# Substitution by substitution: a nanobody against a winged helix-turn-helix regulator

The target was a winged helix-turn-helix transcriptional regulator from Actinomycetes.

Target sequence, possibly one domain of the protein: MNPTELPSFDSRCPMRSFPIQIGGRWTAMIIRCLAQRPCRFGELRRHLTPISAKALSETLHVMEEQGYVRRRPFDEGVTYHLTDHGRSLVPIFDASRTWAARHLPEYPDHRG

Starting nanobody, numbered sequentially rather than by an antibody scheme: EVQLVESGGGLVQAGGSLRLSCVASGIISSDYIMAWYRQPPGNERDWVATITATGTYYADSVKGRFTVSRDNAKNTLYLQMNSLEPEDTATYYCWDTRRNIWGQGTLVTVSS

Predicted structure:
């Protein structure tokens, strides 16, 4: 019997997979770019400089496997699009940015 | 709670014009990214146009014919559609990227 008022979490509890840990450094930036419009690889790379082609390719591959982005054929290449799953992350990242701007003095858009 | 309501769709002959409106029930500030998408019958939702704080962006298929704008005092996003073609037939949706909310859509039918 658990005598405490604290919650118990088994290994399948959703709280053990806290969702704030979403991707790496580039994930939020890629999602912000694609929320504006679909982009080709070269467009993303130019907006995310100094990212290497390898790092961008690996990040996009992981994001595809996570279901956040998808490639669509277009002409002689591909464009990257947010899936509905990827779009659902935009408000979460925006809330995080807003909180950081308000509360972290070294954050670029801080309004102390 | 913000809700988006599109209007202005209808039946129009090829070569004609329509202006779509998307009225938000809450405040849309100039730093929100708003977009128009369209879903042709039997097809996926396709990106049409985006307005940001600094600019406007268009899919190649509509460039020069469509213009996105906003009136922040009225919390309204507009899509001016000129030189309409039968291929523009679709349900048109507005999207608030920050909140990840969609309107219900407004049907545009372009007859030859």
């Amino acid at each position: 019997m658990n005598p405490t008022e604290l919650p118990s979490f088994d290994s399948r509890c959703p709280m053990r997979s806290f969702p704030i840990q979403i991707g790496g450094r580039w994930t939020a930036m890629i999602i912000r770019c694609l929320a504006q419009r679909p982009c080709r690889f070269g467009e993303l790379r130019r907006h995310l400089t100094p990212i290497s082609a390898k790092a961008l390719s690996e990040t996009l591959h992981v994001m595809e496997e996570q279901g956040y982005v998808r490639r669509r054929p277009f002409d002689e290449g591909v464009t990257y699009h947010l899936t509905d799953h990827g779009r659902s992350l935009v408000p979460i990242f925006d809330a995080s940015r807003t909180w950081a701007a308000r509360h972290l003095p070294e954050y670029p858009d801080h309004r102390g | 709670e913000v809700q988006l309501v599109e209007s202005g769709g209808g039946l129009v002959q090829a070569g004609g014009s329509l202006r779509l409106s998307c009225v938000a029930s809450g405040i849309i500030s100039s730093d929100y990214i708003m977009a128009w998408y369209r879903q042709p019958p039997g097809n996926e939702r396709d990106w049409v146009a985006t307005i940001t704080a600094t600019g406007t962006y268009y899919a190649d298929s509509v460039k020069g014919r469509f213009t996105v704008s906003r009136d922040n005092a009225k919390n309204t996003l507009y899509l001016q559609m000129n030189s309409l073609e039968p291929e523009d037939t679709a349900t048109y949706y507005c999207w608030d990227t920050r909140r990840n909310i969609w309107g219900q859509g407004t049907l545009v039918t372009v007859s030859s």

All structures and outcomes here came from computer modelling and scoring of the interface, and none was measured in a lab.

## Y57R

The first mutant carried Y57R in the nanobody's CDR2, and it was a far poorer predicted binder than the starting design. The original tyrosine had rested against target R37, whereas with arginine the complex could not be modelled reliably. A likely reason is that the substitution brought two positive side chains together.

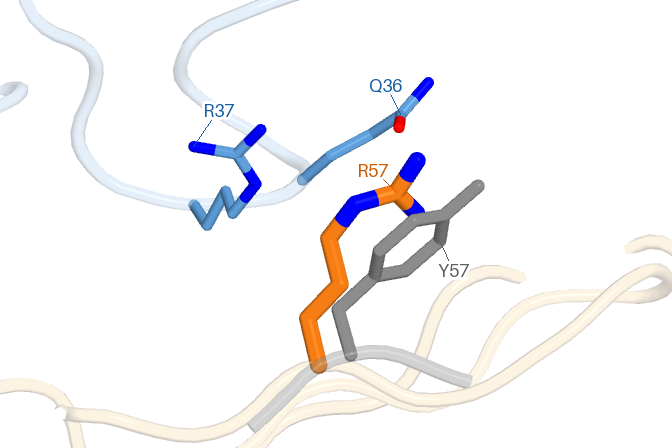
Y57R near target Q36 and R37, with the old side chain in gray, the new one in orange and target residues in blue. The close-ups each come from a single predicted structure, whose polar contacts are dashed; the text goes by what most predictions agree on, which may be fewer bonds.

## Y57E

With Y57E at the same position, the modelled interaction got stronger. Where tyrosine had only leaned on target R37, glutamate formed a salt bridge with it. Opposite charges had now given opposite outcomes, which suggests that this position responds to the positive charge of its neighbor on the target. The Y57E mutant became the current lead.

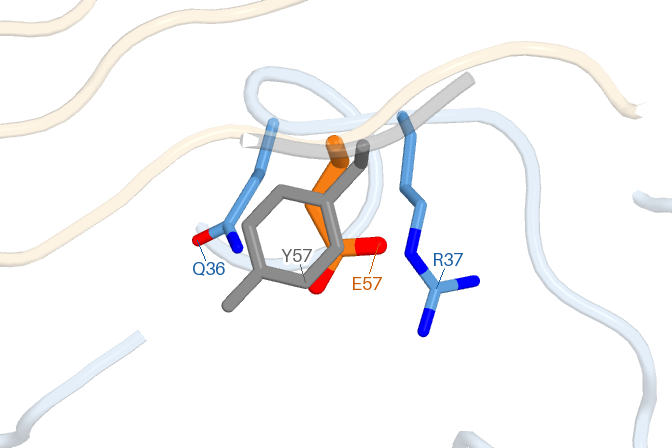
Y57E alongside target Q36 and R37.

## T97V

T97V, in CDR3, was far inferior to the current lead by the score. The threonine had only grazed target A35 and V90, yet the valine mutant had no dependable binding geometry. The two side chains are almost the same size, with a methyl in valine replacing the hydroxyl of threonine. That hydroxyl may help to organize the loop, although the light contacts with the target did not explain so large a loss.

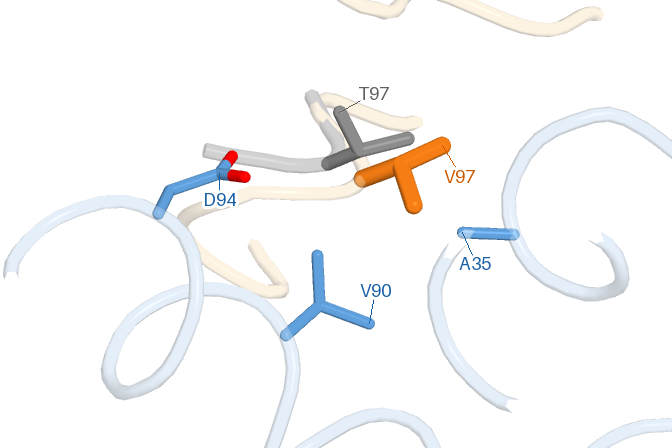
T97V laid onto the earlier design's pose, with target A35, V90 and D94.

## T54Y

The CDR2 substitution T54Y made the modelled interaction much weaker. Binder T54 had made no consistent contact with the target, and once it became tyrosine the nanobody's placement was uncertain. With no direct interaction to lose, the cause was unclear, though a rigid aromatic ring may be hard to accommodate at this point in the loop.

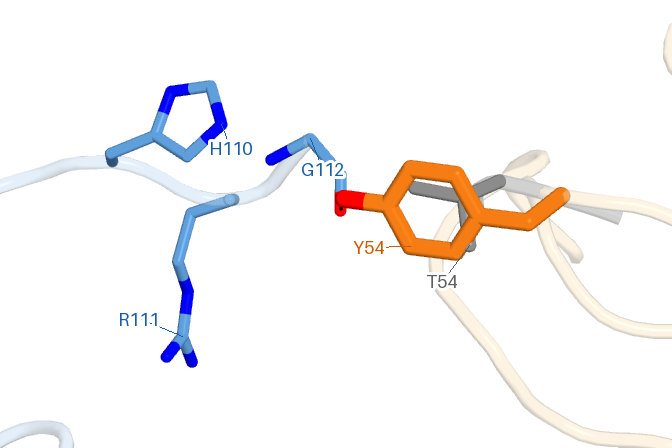
T54Y with target H110, R111 and G112.

## R98H

The next mutant, R98H in CDR3, was expected to be a much weaker binder. Binder R98 had formed a salt bridge with target D94 in the starting design, although in the current lead it only brushed target P91, D94 and T98. The histidine version gave no trustworthy complex. Histidine is shorter than arginine and mostly uncharged at neutral pH, so it probably made a poor partner for the aspartate.

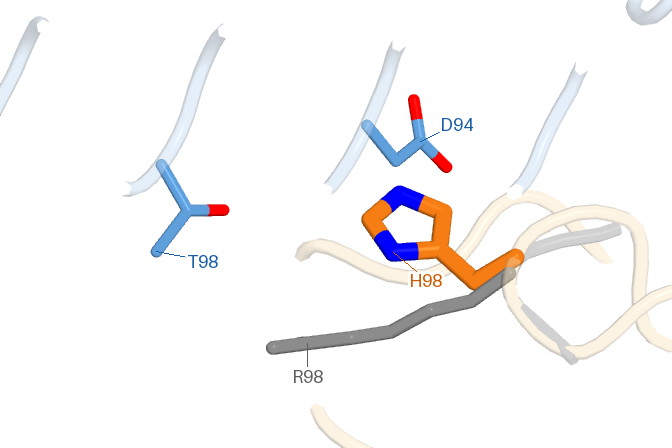
R98H superimposed on the earlier design's pose, beside target D94 and T98.

## T50H

T50H, in CDR2, produced a far poorer predicted binder. The threonine had sat against target Q36 and hydrogen-bonded to its backbone, while the mutant could not be placed with any certainty. A short side chain that reaches the target's backbone implies a close approach between the proteins, and there may have been no room for an imidazole ring.

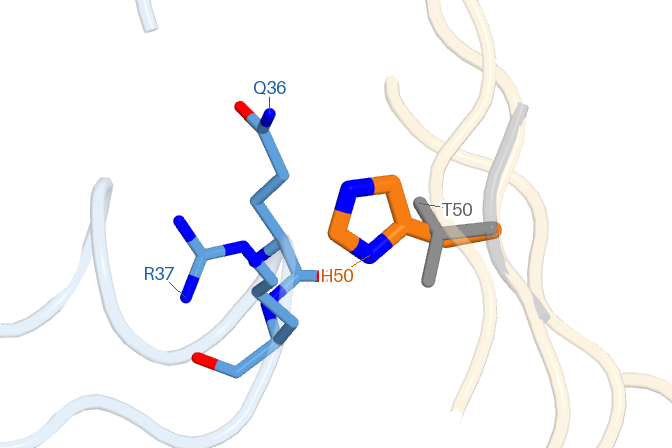
T50H overlaid on the earlier design's pose, with target Q36 and R37.

## T97P

Back in CDR3, the modelled interaction became much weaker with T97P. The threonine's glancing contacts with target A35 and V90 gave way to a complex with no well-defined arrangement. Proline restricts the backbone and, like valine, lacks a hydroxyl. Both results would fit a role for binder T97 in shaping CDR3, though neither demonstrated it.

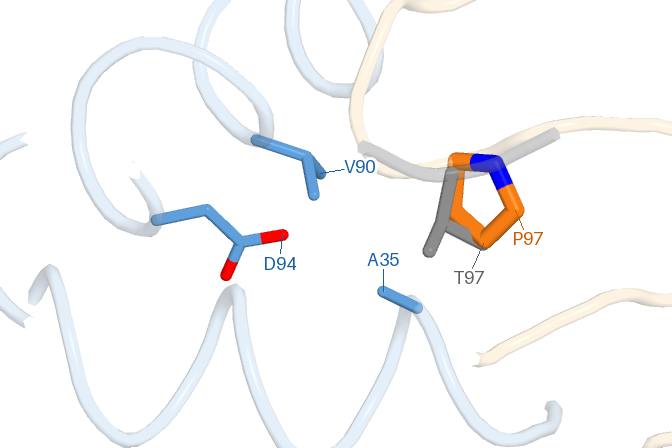
T97P placed on the earlier design's pose, near target A35, V90 and D94.

## R99Y

The CDR3 mutant R99Y was inferior to the current lead by the score. Arginine and tyrosine each made only marginal contact with target P91. Elsewhere, new packing appeared between binder I33 and target R32, binder E57 and target Q36, and binder N100 and target S88. Those gains did not account for the decline, and they show that added contacts need not improve a prediction.

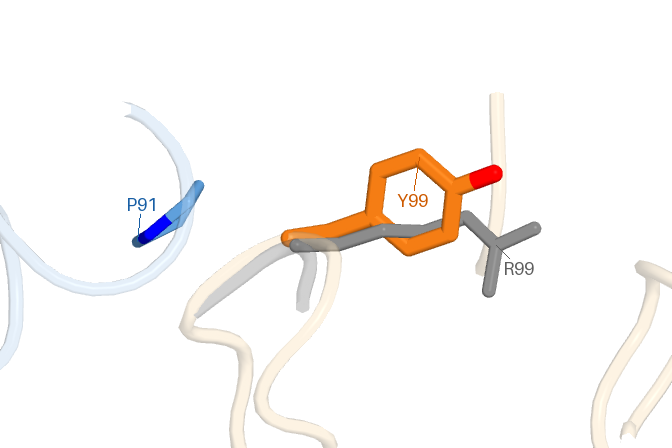
R99Y next to target P91.

## W95L

W95L, at the start of CDR3, left predicted binding about the same. Tryptophan had lain against both target A35 and R87, and the smaller leucine kept only the contact with R87. An arginine has a stretch of nonpolar carbons that either side chain can cover, which may be why the full indole ring was dispensable. The substitution was not carried forward.

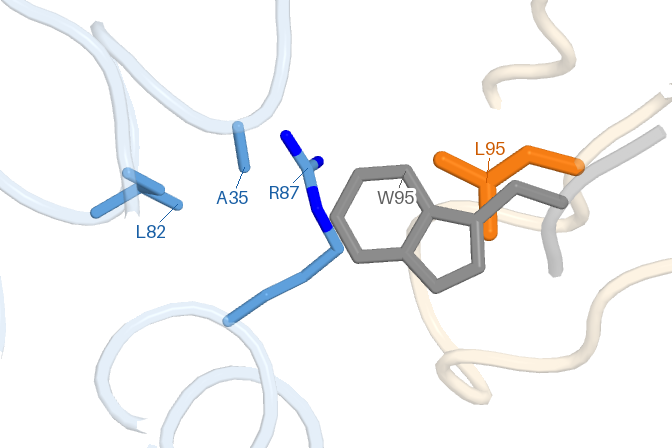
W95L among target A35, L82 and R87.

## I33Y

In CDR1, I33Y gave a poorer predicted binder. The isoleucine had only skimmed target Q36 in the current lead, and tyrosine made fuller contact with that residue. The closer packing did not explain the result, but the larger, more polar side chain may have carried a cost in fit that outweighed it.

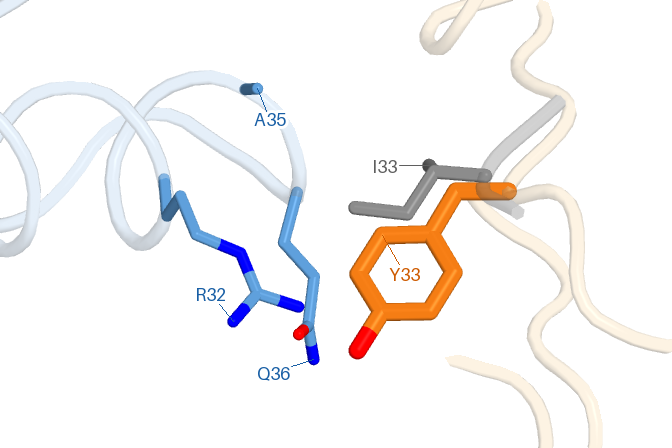
I33Y with target R32, A35 and Q36.

## I33R

I33R weakened the modelled interaction greatly. In place of isoleucine's light touch on target Q36, there was no convincing bound arrangement at all. Both replacements for binder I33 were larger and more polar, so a compact hydrophobic residue may suit the site best. Arginine could have paid a further penalty for approaching target R32.

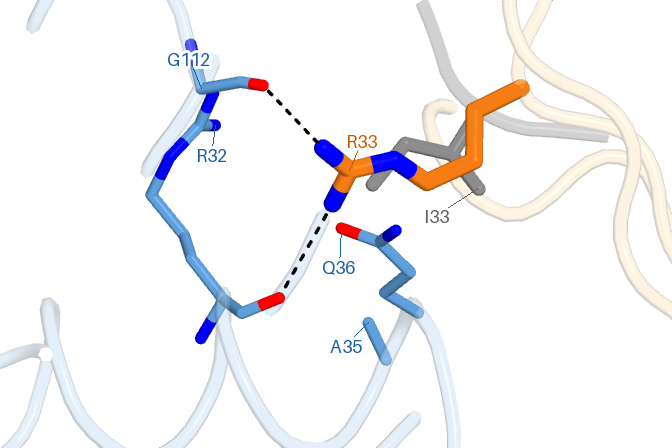
I33R with target R32, A35, Q36 and G112.

## Y32D

One position earlier in CDR1, Y32D was superior to the current lead by the score. Neither the tyrosine nor the aspartate touched the target consistently, so direct contacts offered no explanation. A change in loop conformation or a longer-range electrostatic effect is possible. This mutant, carrying Y32D and Y57E, became the current lead.

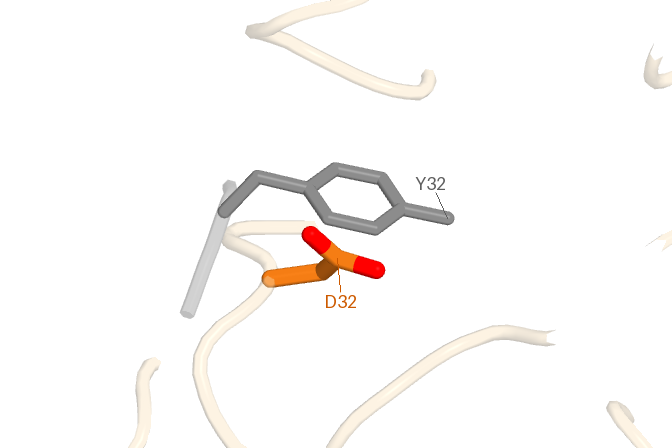
Y32D, with no target residue close enough to be drawn.

## R98L

With R98L in CDR3, the nanobody was expected to bind far more weakly. In the current lead, binder R98 lay against target D94 and formed a salt bridge with it, while the leucine mutant yielded no reliable complex. Leucine can offer nonpolar surface but cannot pair with a carboxylate. Together with R98H, this pointed to a need for arginine's charge, its reach or both.

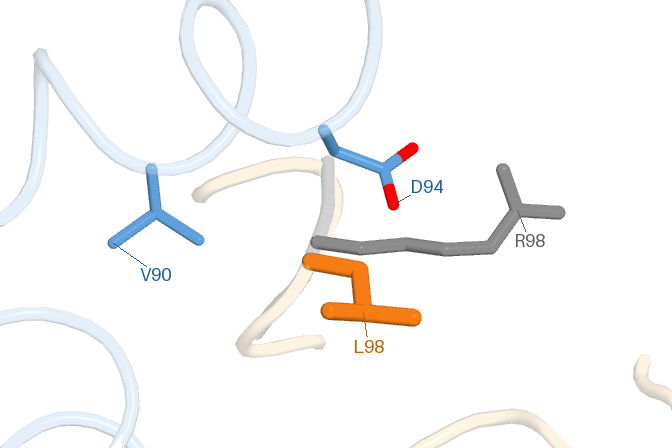
R98L laid onto the earlier design's pose, with target V90 and D94.

## T54K

The modelled interaction got stronger with T54K in CDR2. Like the threonine before it, the lysine had no persistent partner on the target, leaving the gain unexplained by contacts. A flexible, charged side chain may sit more comfortably here than the tyrosine tried earlier, although the two were tested in different backgrounds. T54K joined Y32D and Y57E in the current lead.

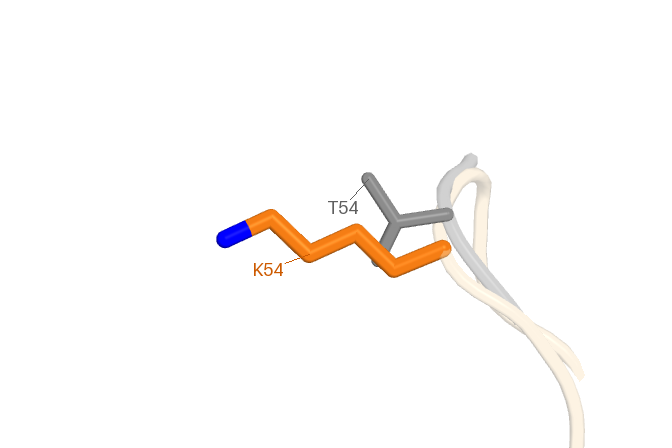
T54K, with no target residue near enough to appear.

## T50Y

The CDR2 mutant T50Y was far inferior by the score. Threonine had still been nestled against target Q36 and hydrogen-bonded to its backbone, but with tyrosine the bound position was unresolved. Tyrosine also has a hydroxyl, though it sits at the far end of a large ring. As with histidine, bulk was the probable difficulty.

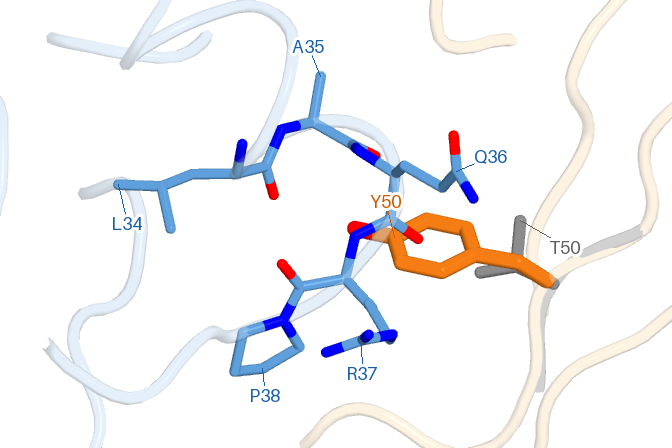
T50Y superimposed on the earlier design's pose, with target L34, A35, Q36, R37 and P38.

## T50S

T50S was about level with the current lead as a predicted binder. Serine preserved the hydrogen bond to the backbone of target Q36 but lost the packing against that residue, which binder I33 now supplied. The salt bridge between binder R98 and target D94 disappeared, as did a close approach of like charges between binder D60 and target E76.

These changes may have roughly cancelled. Set beside histidine and tyrosine, serine suggested that a small side chain with a hydroxyl is what matters at position 50. The current lead kept its threonine.

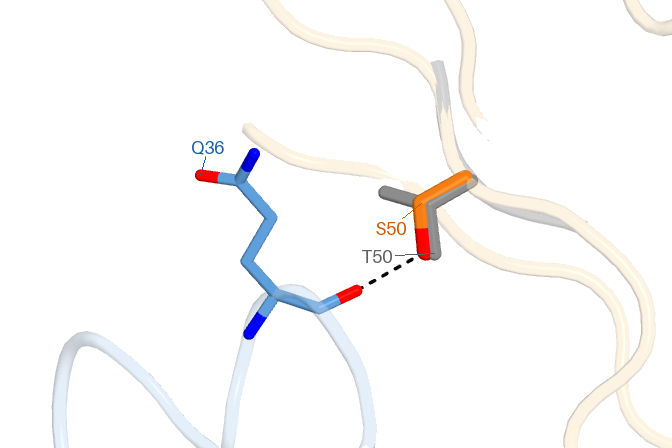
T50S beside target Q36.

## R99Y with Y32D and T54K present

R99Y was made again, now in the current lead with its three substitutions, and the modelled interaction got much weaker. Once more, both side chains made only faint contact with target P91. Binder R45 gained a backbone hydrogen bond to target R72, while binder D46, W47 and A59 all lost their packing against target F74. The CDR3 substitution may have shifted the nanobody enough to loosen that separate patch, but no such loss had accompanied the earlier R99Y, so a shared cause remained unclear. R99 was retained.

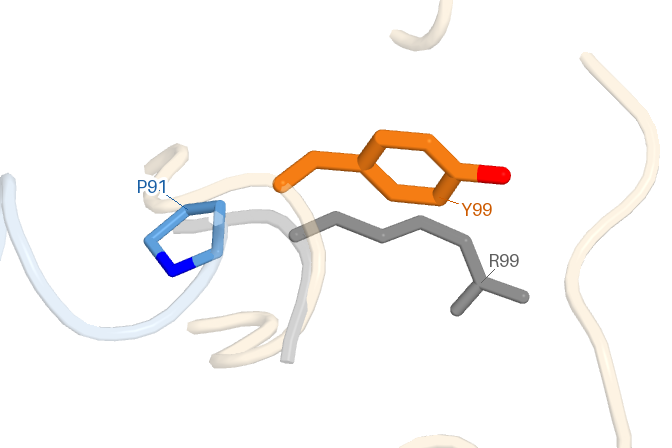
R99Y shown with target P91.

## The best design: Y32D, T54K and Y57E

The best design combined Y32D, T54K and Y57E. It was a far better predicted binder than the starting nanobody, and its interface was modelled with confidence.

Final sequence: EVQLVESGGGLVQAGGSLRLSCVASGIISSDDIMAWYRQPPGNERDWVATITAKGTEYADSVKGRFTVSRDNAKNTLYLQMNSLEPEDTATYYCWDTRRNIWGQGTLVTVSS

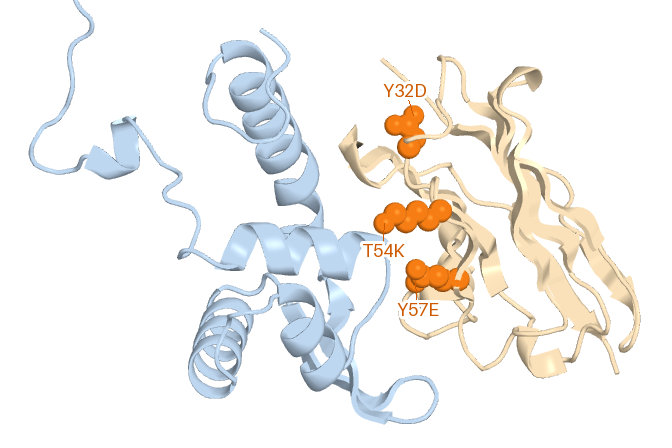
The whole final complex, with the target in pale blue, the binder in pale orange and the side chains that differ from the start as orange spheres.

## What this target wants from a binder

The predictions favored complementary charges at specific sites. Binder position 57 did best with glutamate, which in the final model formed a salt bridge with target R37 and a hydrogen bond with target Q36. Position 98 favored arginine opposite target D94. In the framework, binder E44 paired with target R70 and R72, and binder D46 with target R72, although neither position was varied.

Around target Q36, the preference was for modest size: threonine or serine at binder position 50 to reach the backbone, and isoleucine over larger residues at 33. Threonine was also favored at binder position 97, beside target A35. Packing completed the interface, with binder W47 against target R37, P38 and F74, and binder W95, N100 and W102 against target R87. Of those packing residues only W95 was varied, and leucine served about as well. Away from direct contact, the predictions preferred aspartate at binder position 32 and lysine at 54, for reasons the contacts did not reveal.

The substitutions to avoid in the binder, by these predictions, were arginine at 33 or 57, aromatic rings at 33, 50, 54 or 99, valine or proline at 97, and histidine or leucine at 98. Several of these sites hardly met the target, so a light contact was no guarantee that a residue could be changed freely.